Engineer: The target is a response regulator from Rhodospirillales, possibly a single domain of it: MIDAPVKRVLVIDDDQGFRDFARDAALSQGWAVETAANGQGGCTAFTRFKPDVVVLDIVMPEMDGFEVLRWFAQSGAVAKFIVLTGYNPDYANAAEKLGGAMGLNQVQMLTKPVRLATLVAAIAG

The starting minibinder is: SYSLEEIARILESEEIKSIVKEMPPIQRRFYKILKEVFEELIAEGGSDRPIPELFEAFLAIVNRFIEEKAAQ

The predicted pose of the binder on its target:
Amino acid sequence: MIDAPVKRVLVIDDDQGFRDFARDAALSQGWAVETAANGQGGCTAFTRFKPDVVVLDIVMPEMDGFEVLRWFAQSGAVAKFIVLTGYNPDYANAAEKLGGAMGLNQVQMLTKPVRLATLVAAIAG
Amino acid sequence: SYSLEEIARILESEEIKSIVKEMPPIQRRFYKILKEVFEELIAEGGSDRPIPELFEAFLAIVNRFIEEKAAQ
Repeated sequence: MIDAPVKRVLVIDDDQGFRDFARDAALSQGWAVETAANGQGGCTAFTRFKPDVVVLDIVMPEMDGFEVLRWFAQSGAVAKFIVLTGYNPDYANAAEKLGGAMGLNQVQMLTKPVRLATLVAAIAG
Repeated sequence: SYSLEEIARILESEEIKSIVKEMPPIQRRFYKILKEVFEELIAEGGSDRPIPELFEAFLAIVNRFIEEKAAQ
């Protein structure tokens, strides 16, 4: 039986508390993890780190999550995207549809606040 | 469902532009990205991607904004 490769998780969120929470969650699972505080940092980290899963907050002050999703689609990114939203379901739906329209093949939505088990299951799946 | 020509016409309409101008920054940025995506797909001669569904998601955001503004 072939051992599964170590999952590589990139977390893009402007909230340090969430970045720390997500990092600890990923490390508890034995996954490689990197974080970025904004969209520019996220795009740079994506190129260098080559993640299997991207956890992305749709609302960020300097570069919104829609712009980040578009960048990933245009760059030919092959990863699962977990998009975090507040309580506004219209933005969650819009992000999913935008990802699909731009050719991203795996986009999953989660609503903040997110529980540890929910985040881990989304990344693992 | 909407054709790409109908979507382009609606996105360029003065009605939509004036509503978008009043929206919060994140919604305005989504509109800008949406227009650019539609323009690319039209230039490619259409697509089998879920473009009408994306446009409907945009319209849902517009309609919610109008409703919230009217409730003020």

Analyst: All structures and outcomes here are computed, not measured, with each design judged at its predicted interface.

Engineer: Characterise the effect of the binder substitutions Glu53→Arg and Arg64→Leu on binding.

Analyst: Unfavourable: predicted binding suffers, and the starting design remains the running best. On the binder's fourth helix, Glu53 lies against target Lys97, and Arg64 forms a salt bridge with target Asp90. The variant puts a positive charge beside the lysine and removes the aspartate's partner. Either could hurt, but its placement is too uncertain to show new contacts.

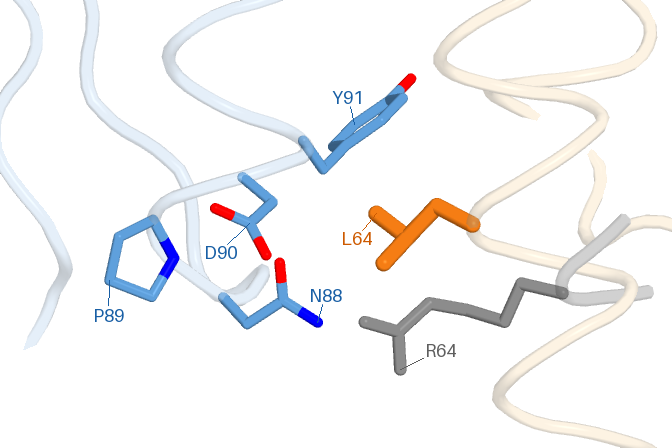
Arg64→Leu near target Pro89, Asp90 and Tyr91, with the old side chain gray, the new one orange and target residues blue. Dashes in these pictures mark polar contacts in a single prediction; a bond that most other predictions lack is treated as absent in the text.

Engineer: Do Ile33→Tyr, Glu40→Asp and Glu53→Val confer improved recognition of the target?

Analyst: No, predicted recognition worsens, and no reliable complex emerges. Ile33, on the binder's third helix, nestles among target Phe66, Glu67, Arg70 and Leu98, where tyrosine may be too bulky. Aspartate shortens the side chain that pairs with target Arg70, and valine removes the negative charge beside target Lys97. Their effects can't be separated.

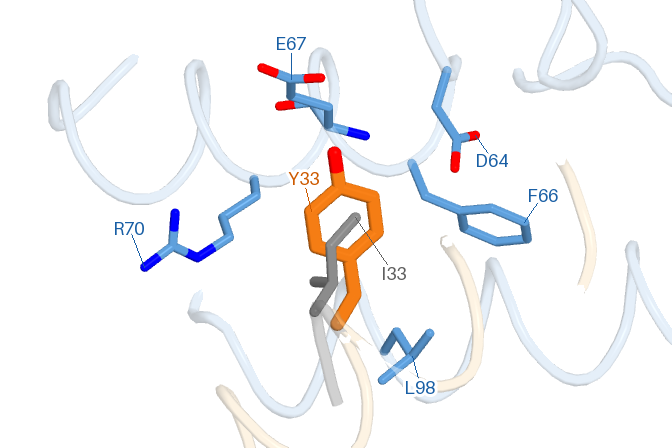
Ile33→Tyr among target Phe66, Glu67, Arg70 and Leu98.

Engineer: How does the variant with Leu54→Gln and Arg64→Gln fare against the running best?

Analyst: It fares worse in the prediction, with no dependable binding arrangement. Leu54, on the binder's fourth helix, rests against target Lys97, Leu98 and Ala101. That largely nonpolar surface probably suits leucine better than an amide. Glutamine at 64 also cannot keep the salt bridge to target Asp90.

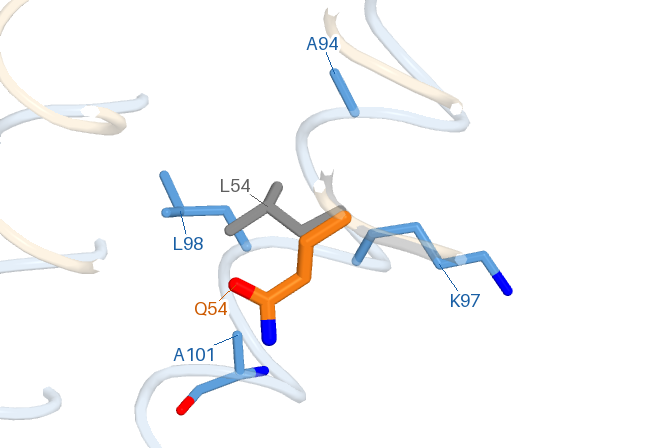
Leu54→Gln, overlaid on the earlier design's pose, beside target Ala94, Lys97, Leu98 and Ala101.

Engineer: Is binding lost with Phe38→His and Leu41→Ile?

Analyst: No, predicted binding improves, and this variant becomes the running best. Both positions lie on the binder's third helix, and neither touches the target consistently, before or after. Elsewhere, binder Ile61 loses contact with target Asp90. The contacts don't explain the gain, though a change in the binder's own packing is possible.

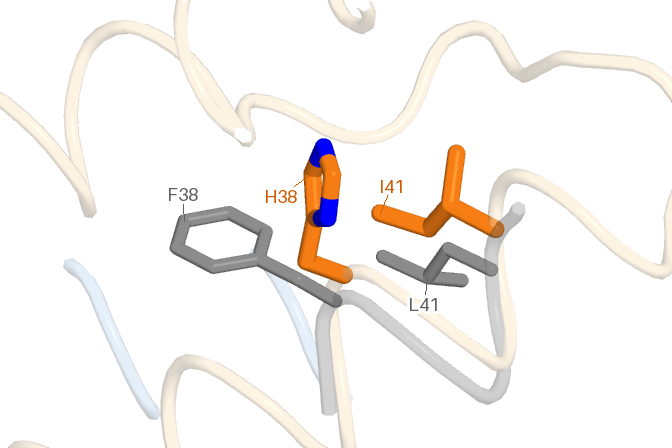
Phe38→His and Leu41→Ile, with no target residue close enough to be drawn.

Engineer: How do Ile26→Pro, Phe30→Leu and Arg49→Lys affect the bound state?

Analyst: The modelled bound state is greatly destabilised, and the binder's position becomes uncertain. In the running best's third helix, Ile26 touches target Val59, Phe66 and Tyr91, while Phe30 meets target Phe66, Ala94 and Leu98. Proline and leucine may fill this hydrophobic patch less well. Lysine might also lose Arg49's hydrogen bond to the backbone of target Ala101.

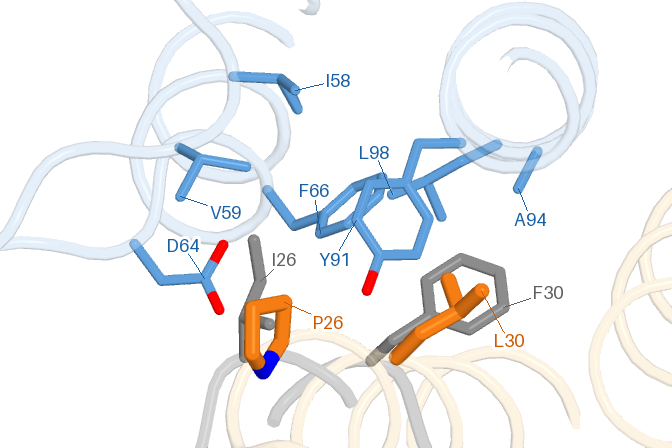
Ile26→Pro and Phe30→Leu by target Val59, Phe66, Tyr91, Ala94 and Leu98.

Engineer: True or false: with Ala57→Glu and Arg64→Leu, the binder no longer binds as well as the running best.

Analyst: True, it is predicted to bind far less well, and no trustworthy complex forms. Ala57, on the binder's fourth helix, sits close against target Ala94 and Lys97. Glutamate could in principle pair with the lysine, but may not fit there. Leucine again removes the bridge to target Asp90, so neither substitution can be singled out.

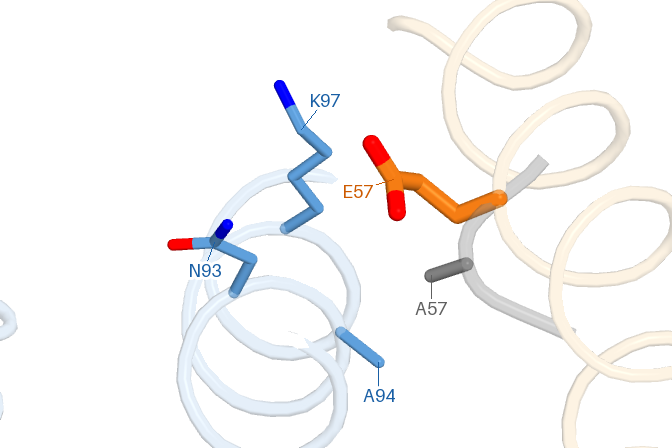
Ala57→Glu beside target Asn93, Ala94 and Lys97.

Engineer: Characterise the effect of Arg49→Gln and Leu54→Asn.

Analyst: Strongly unfavourable: predicted binding suffers badly, leaving the new contacts unknown. Asparagine is shorter and more polar than leucine, so it probably covers target Leu98 and Ala101 poorly. Glutamine can donate hydrogen bonds, but may not reach the backbone of target Ala101 as Arg49 does.

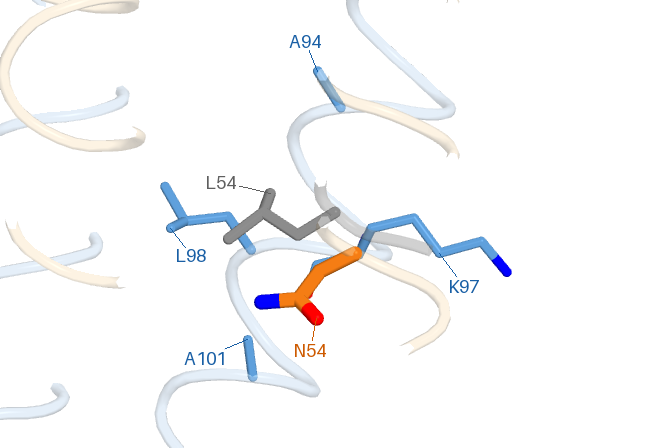
Leu54→Asn, overlaid on the earlier design's pose, beside target Lys97, Leu98 and Ala101.

Engineer: Do Ile26→Glu and Leu54→His improve recognition?

Analyst: No, predicted recognition is much worse, without a credible placement. Both substitutions make a hydrophobic contact polar. Glutamate would bring a charge to target Val59 and Phe66, near the acidic target Asp64, and histidine would set a polar ring against target Leu98. Burying such groups without partners is usually costly.

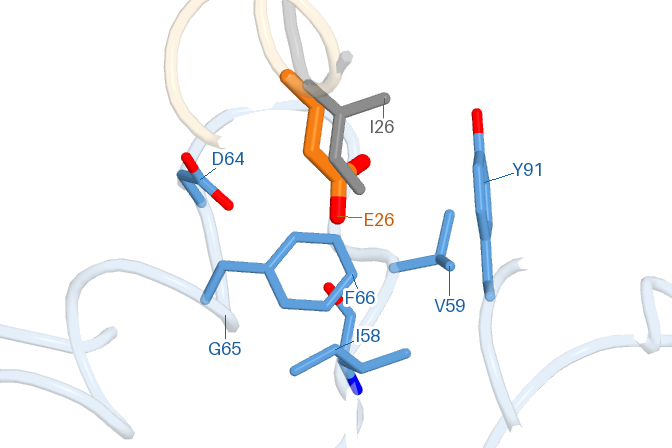
Ile26→Glu, overlaid on the earlier design's pose, near target Val59, Asp64, Phe66 and Tyr91.

Engineer: How does the variant with Phe30→Tyr, Glu53→Thr and Leu54→Gly compare with the running best?

Analyst: It fares far worse in the prediction, and its interface is unresolved. Tyrosine adds a hydroxyl where Phe30 meets the nonpolar target Phe66, Ala94 and Leu98. Threonine removes the charge beside target Lys97. Glycine strips away Leu54's side chain and tends to loosen helices. Any of these could contribute.

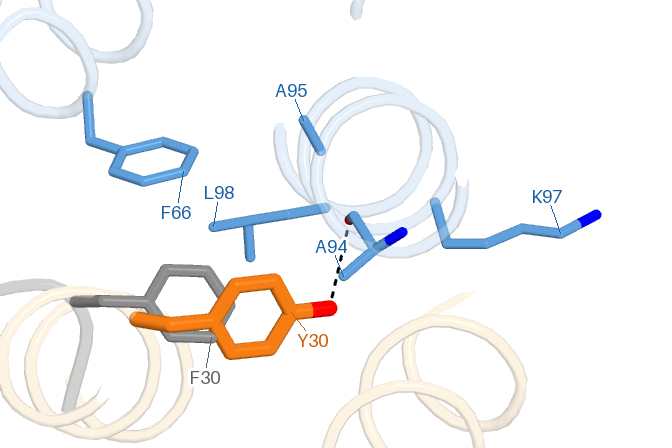
Phe30→Tyr among target Phe66, Ala94 and Leu98.

Engineer: Is binding lost with Pro50→Phe and Arg64→Tyr?

Analyst: Yes, predicted binding declines sharply, with no convincing fit to the target. Pro50, early in the binder's fourth helix, lies against target Gly100 and Ala101. Such small residues allow a close approach, which a phenyl ring may obstruct. Tyrosine at 64 lacks the positive charge that complements target Asp90.

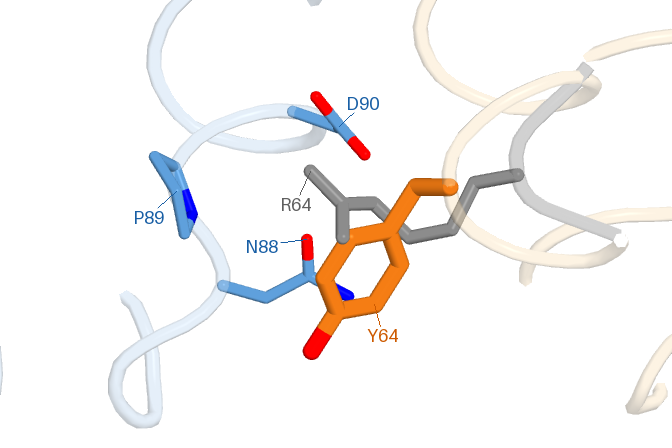
Arg64→Tyr near target Asn88, Pro89 and Asp90.

Engineer: What is the impact of Ala8→Gly, Gln27→Glu and Pro50→Ala on the bound state?

Analyst: The modelled bound state is greatly stabilised, making this the running best. Position 8, on the binder's first helix, has no lasting target contact either way. Glu27, on the third, keeps glutamine's hydrogen bond and close contact with target Tyr91. Ala50 still touches target Ala101, but no longer Gly100.

Other contacts shift too. Binder Ile26 now reaches target Asp64, Arg29 leans on target Glu67 instead of Asp64, and Arg49 loses its hydrogen bond to target Ala101. The binder may be seating itself differently, but no single substitution can take the credit.

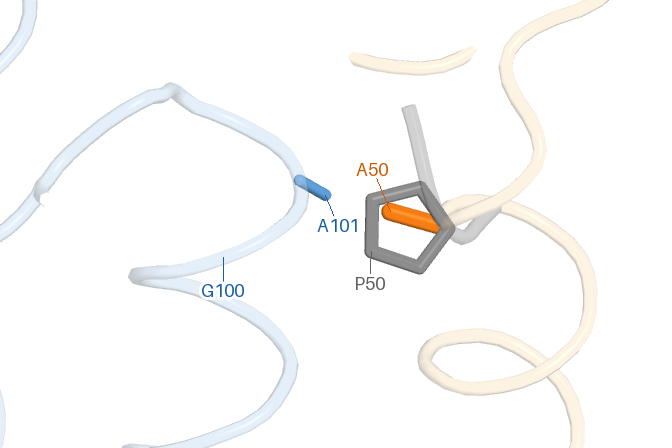
Pro50→Ala beside target Gly100 and Ala101.

Engineer: True or false: with Arg29→Lys and Glu40→Asp, the binder no longer binds as well as the running best.

Analyst: True, it is predicted to bind less well, although both charges are conserved. Arg29, on the binder's third helix, forms salt bridges with target Asp64 and Glu67. Lysine keeps Glu67 and gains a hydrogen bond to the backbone of target Glu62, but loses Asp64. Asp40 still pairs with target Arg70. Arginine's broad charged tip may span the acids better, though the shorter aspartate could also matter.

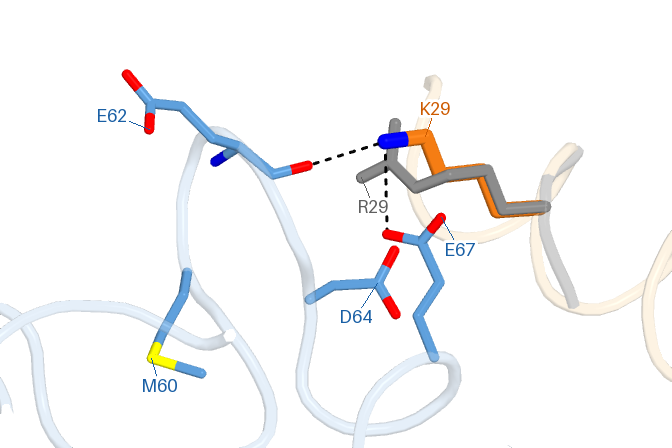
Arg29→Lys near target Glu62, Asp64 and Glu67.

Engineer: Characterise the effect of Phe30→Trp, Ala57→Trp and Ile61→Lys.

Analyst: Very unfavourable: predicted binding falls steeply, and the complex is no longer well defined. Binder Phe30 and Ala57 both touch target Ala94, so tryptophans at both positions probably crowd the interface. Lysine also replaces the hydrophobic contact that Ile61, on the fourth helix, makes with target Tyr91.

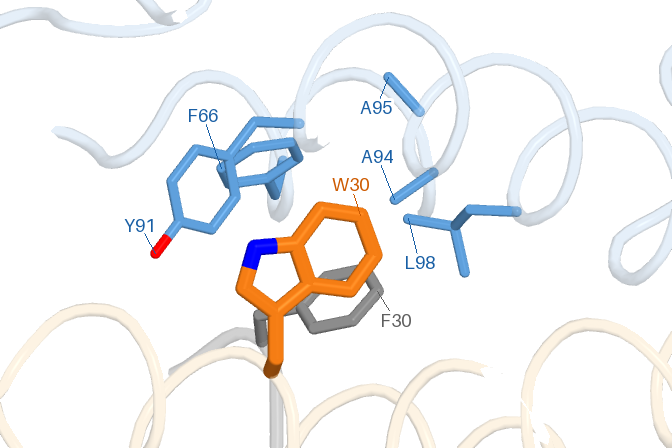
Phe30→Trp among target Phe66, Tyr91, Ala94 and Leu98.

Engineer: Do Arg29→Lys, Glu40→Arg and Ala57→Pro confer better recognition?

Analyst: No, predicted recognition worsens greatly, and the binder finds no reliable position. Lysine at 29 featured in a milder loss earlier, which casts suspicion on the other substitutions. Arginine at 40 would face target Arg70 with a like charge, replacing a salt bridge. Proline at 57 could kink the fourth helix where it meets target Ala94 and Lys97.

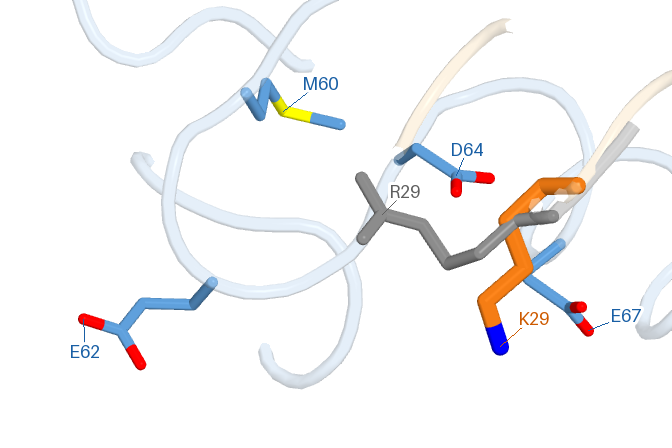
Arg29→Lys beside target Met60, Glu62, Asp64 and Glu67.

Engineer: How does the variant with Arg49→Glu and Ile51→Met fare?

Analyst: It fares better in the prediction and becomes the running best. Both positions are near the start of the binder's fourth helix, and neither holds a contact with the target before or after, Arg49 having already lost its own. The contacts offer no explanation. Acidic residues often stabilise the start of a helix, but that is conjecture here.

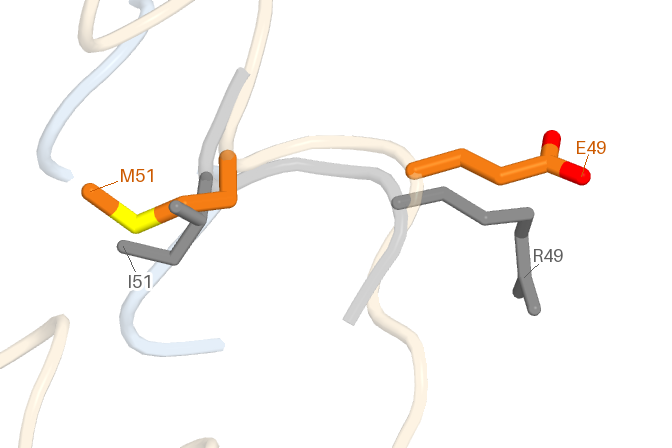
Arg49→Glu and Ile51→Met, with no target residue near enough to be shown.

Engineer: Is binding lost with Pro52→Val and Ile61→Met?

Analyst: No, predicted binding is strengthened, and both carry forward into the running best. Position 52, on the fourth helix, has no persistent target contact with either residue. Met61 touches target Tyr91 as isoleucine does, and binder Val37 gains a contact with target Ala101. Flexible methionine may suit the aromatic ring, or replacing proline may adjust the helix.

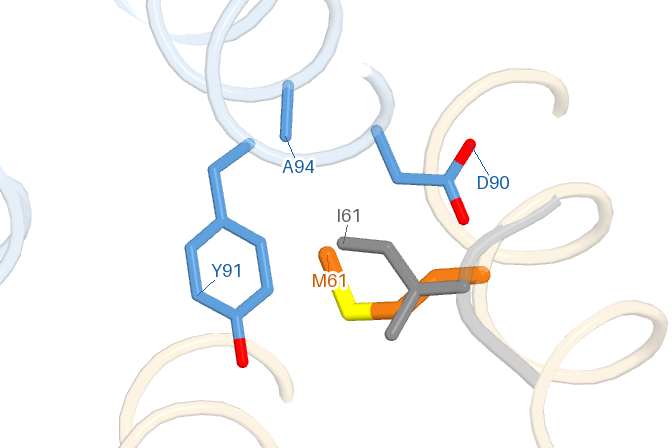
Ile61→Met near target Asp90, Tyr91 and Ala94.

Engineer: How would you characterise the impact of Glu53→Arg and Arg64→Val on the bound state?

Analyst: The modelled bound state is severely destabilised, too much to assign new contacts. In the running best, Glu53 forms a salt bridge with target Lys97, and Arg64 with target Asp90. Arginine at 53 would probably repel the lysine, and valine cannot pair with the aspartate.

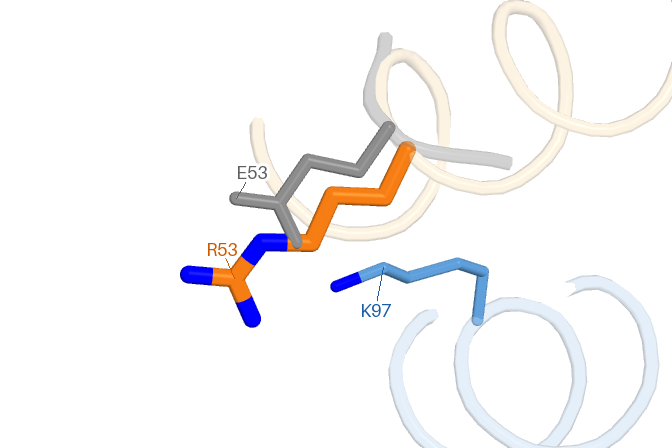
Glu53→Arg, overlaid on the earlier design's pose, beside target Lys97.

Engineer: Which design is best overall?

Analyst: The one carrying Ala8→Gly, Gln27→Glu, Phe38→His, Leu41→Ile, Arg49→Glu, Pro50→Ala, Ile51→Met, Pro52→Val and Ile61→Met. It is predicted to bind far better than the starting design, with a confidently modelled interface.

Its sequence is: SYSLEEIGRILESEEIKSIVKEMPPIERRFYKILKEVHEEIIAEGGSDEAMVELFEAFLAMVNRFIEEKAAQ

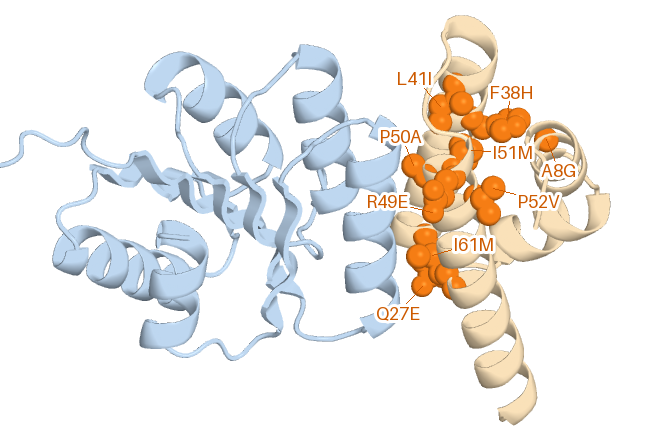
The whole final complex, with the target pale blue, the binder pale orange and side chains that differ from the start as orange spheres.

Engineer: What does this target want from a binder?

Analyst: The predictions favour a hydrophobic centre on the binder's third and fourth helices. Binder Ile26, Phe30 and Ile33 cover the patch around target Phe66, Val37 and Leu54 reach the stretch from target Leu98 to Met102, and Met61 meets target Tyr91, which also hydrogen-bonds to binder Glu27. Small residues appear to suit binder positions 50 and 57, opposite target Ala101 and Ala94.

Around that centre, they favour complementary charges: binder Arg29 for target Asp64 and Glu67, Glu36 and Glu40 for target Arg70, Glu53 for target Lys97, and Arg64 for target Asp90.

They disfavour polar residues at binder positions 26 and 54, replacing Phe30, bulky rings at 33, 50 or 57, proline at 26 or 57, and removing or reversing the paired charges. Every variant combines substitutions, so each preference is an inference. The predicted gains all come from variants that preserve the hydrophobic centre and salt bridges while altering the rim or positions away from the target.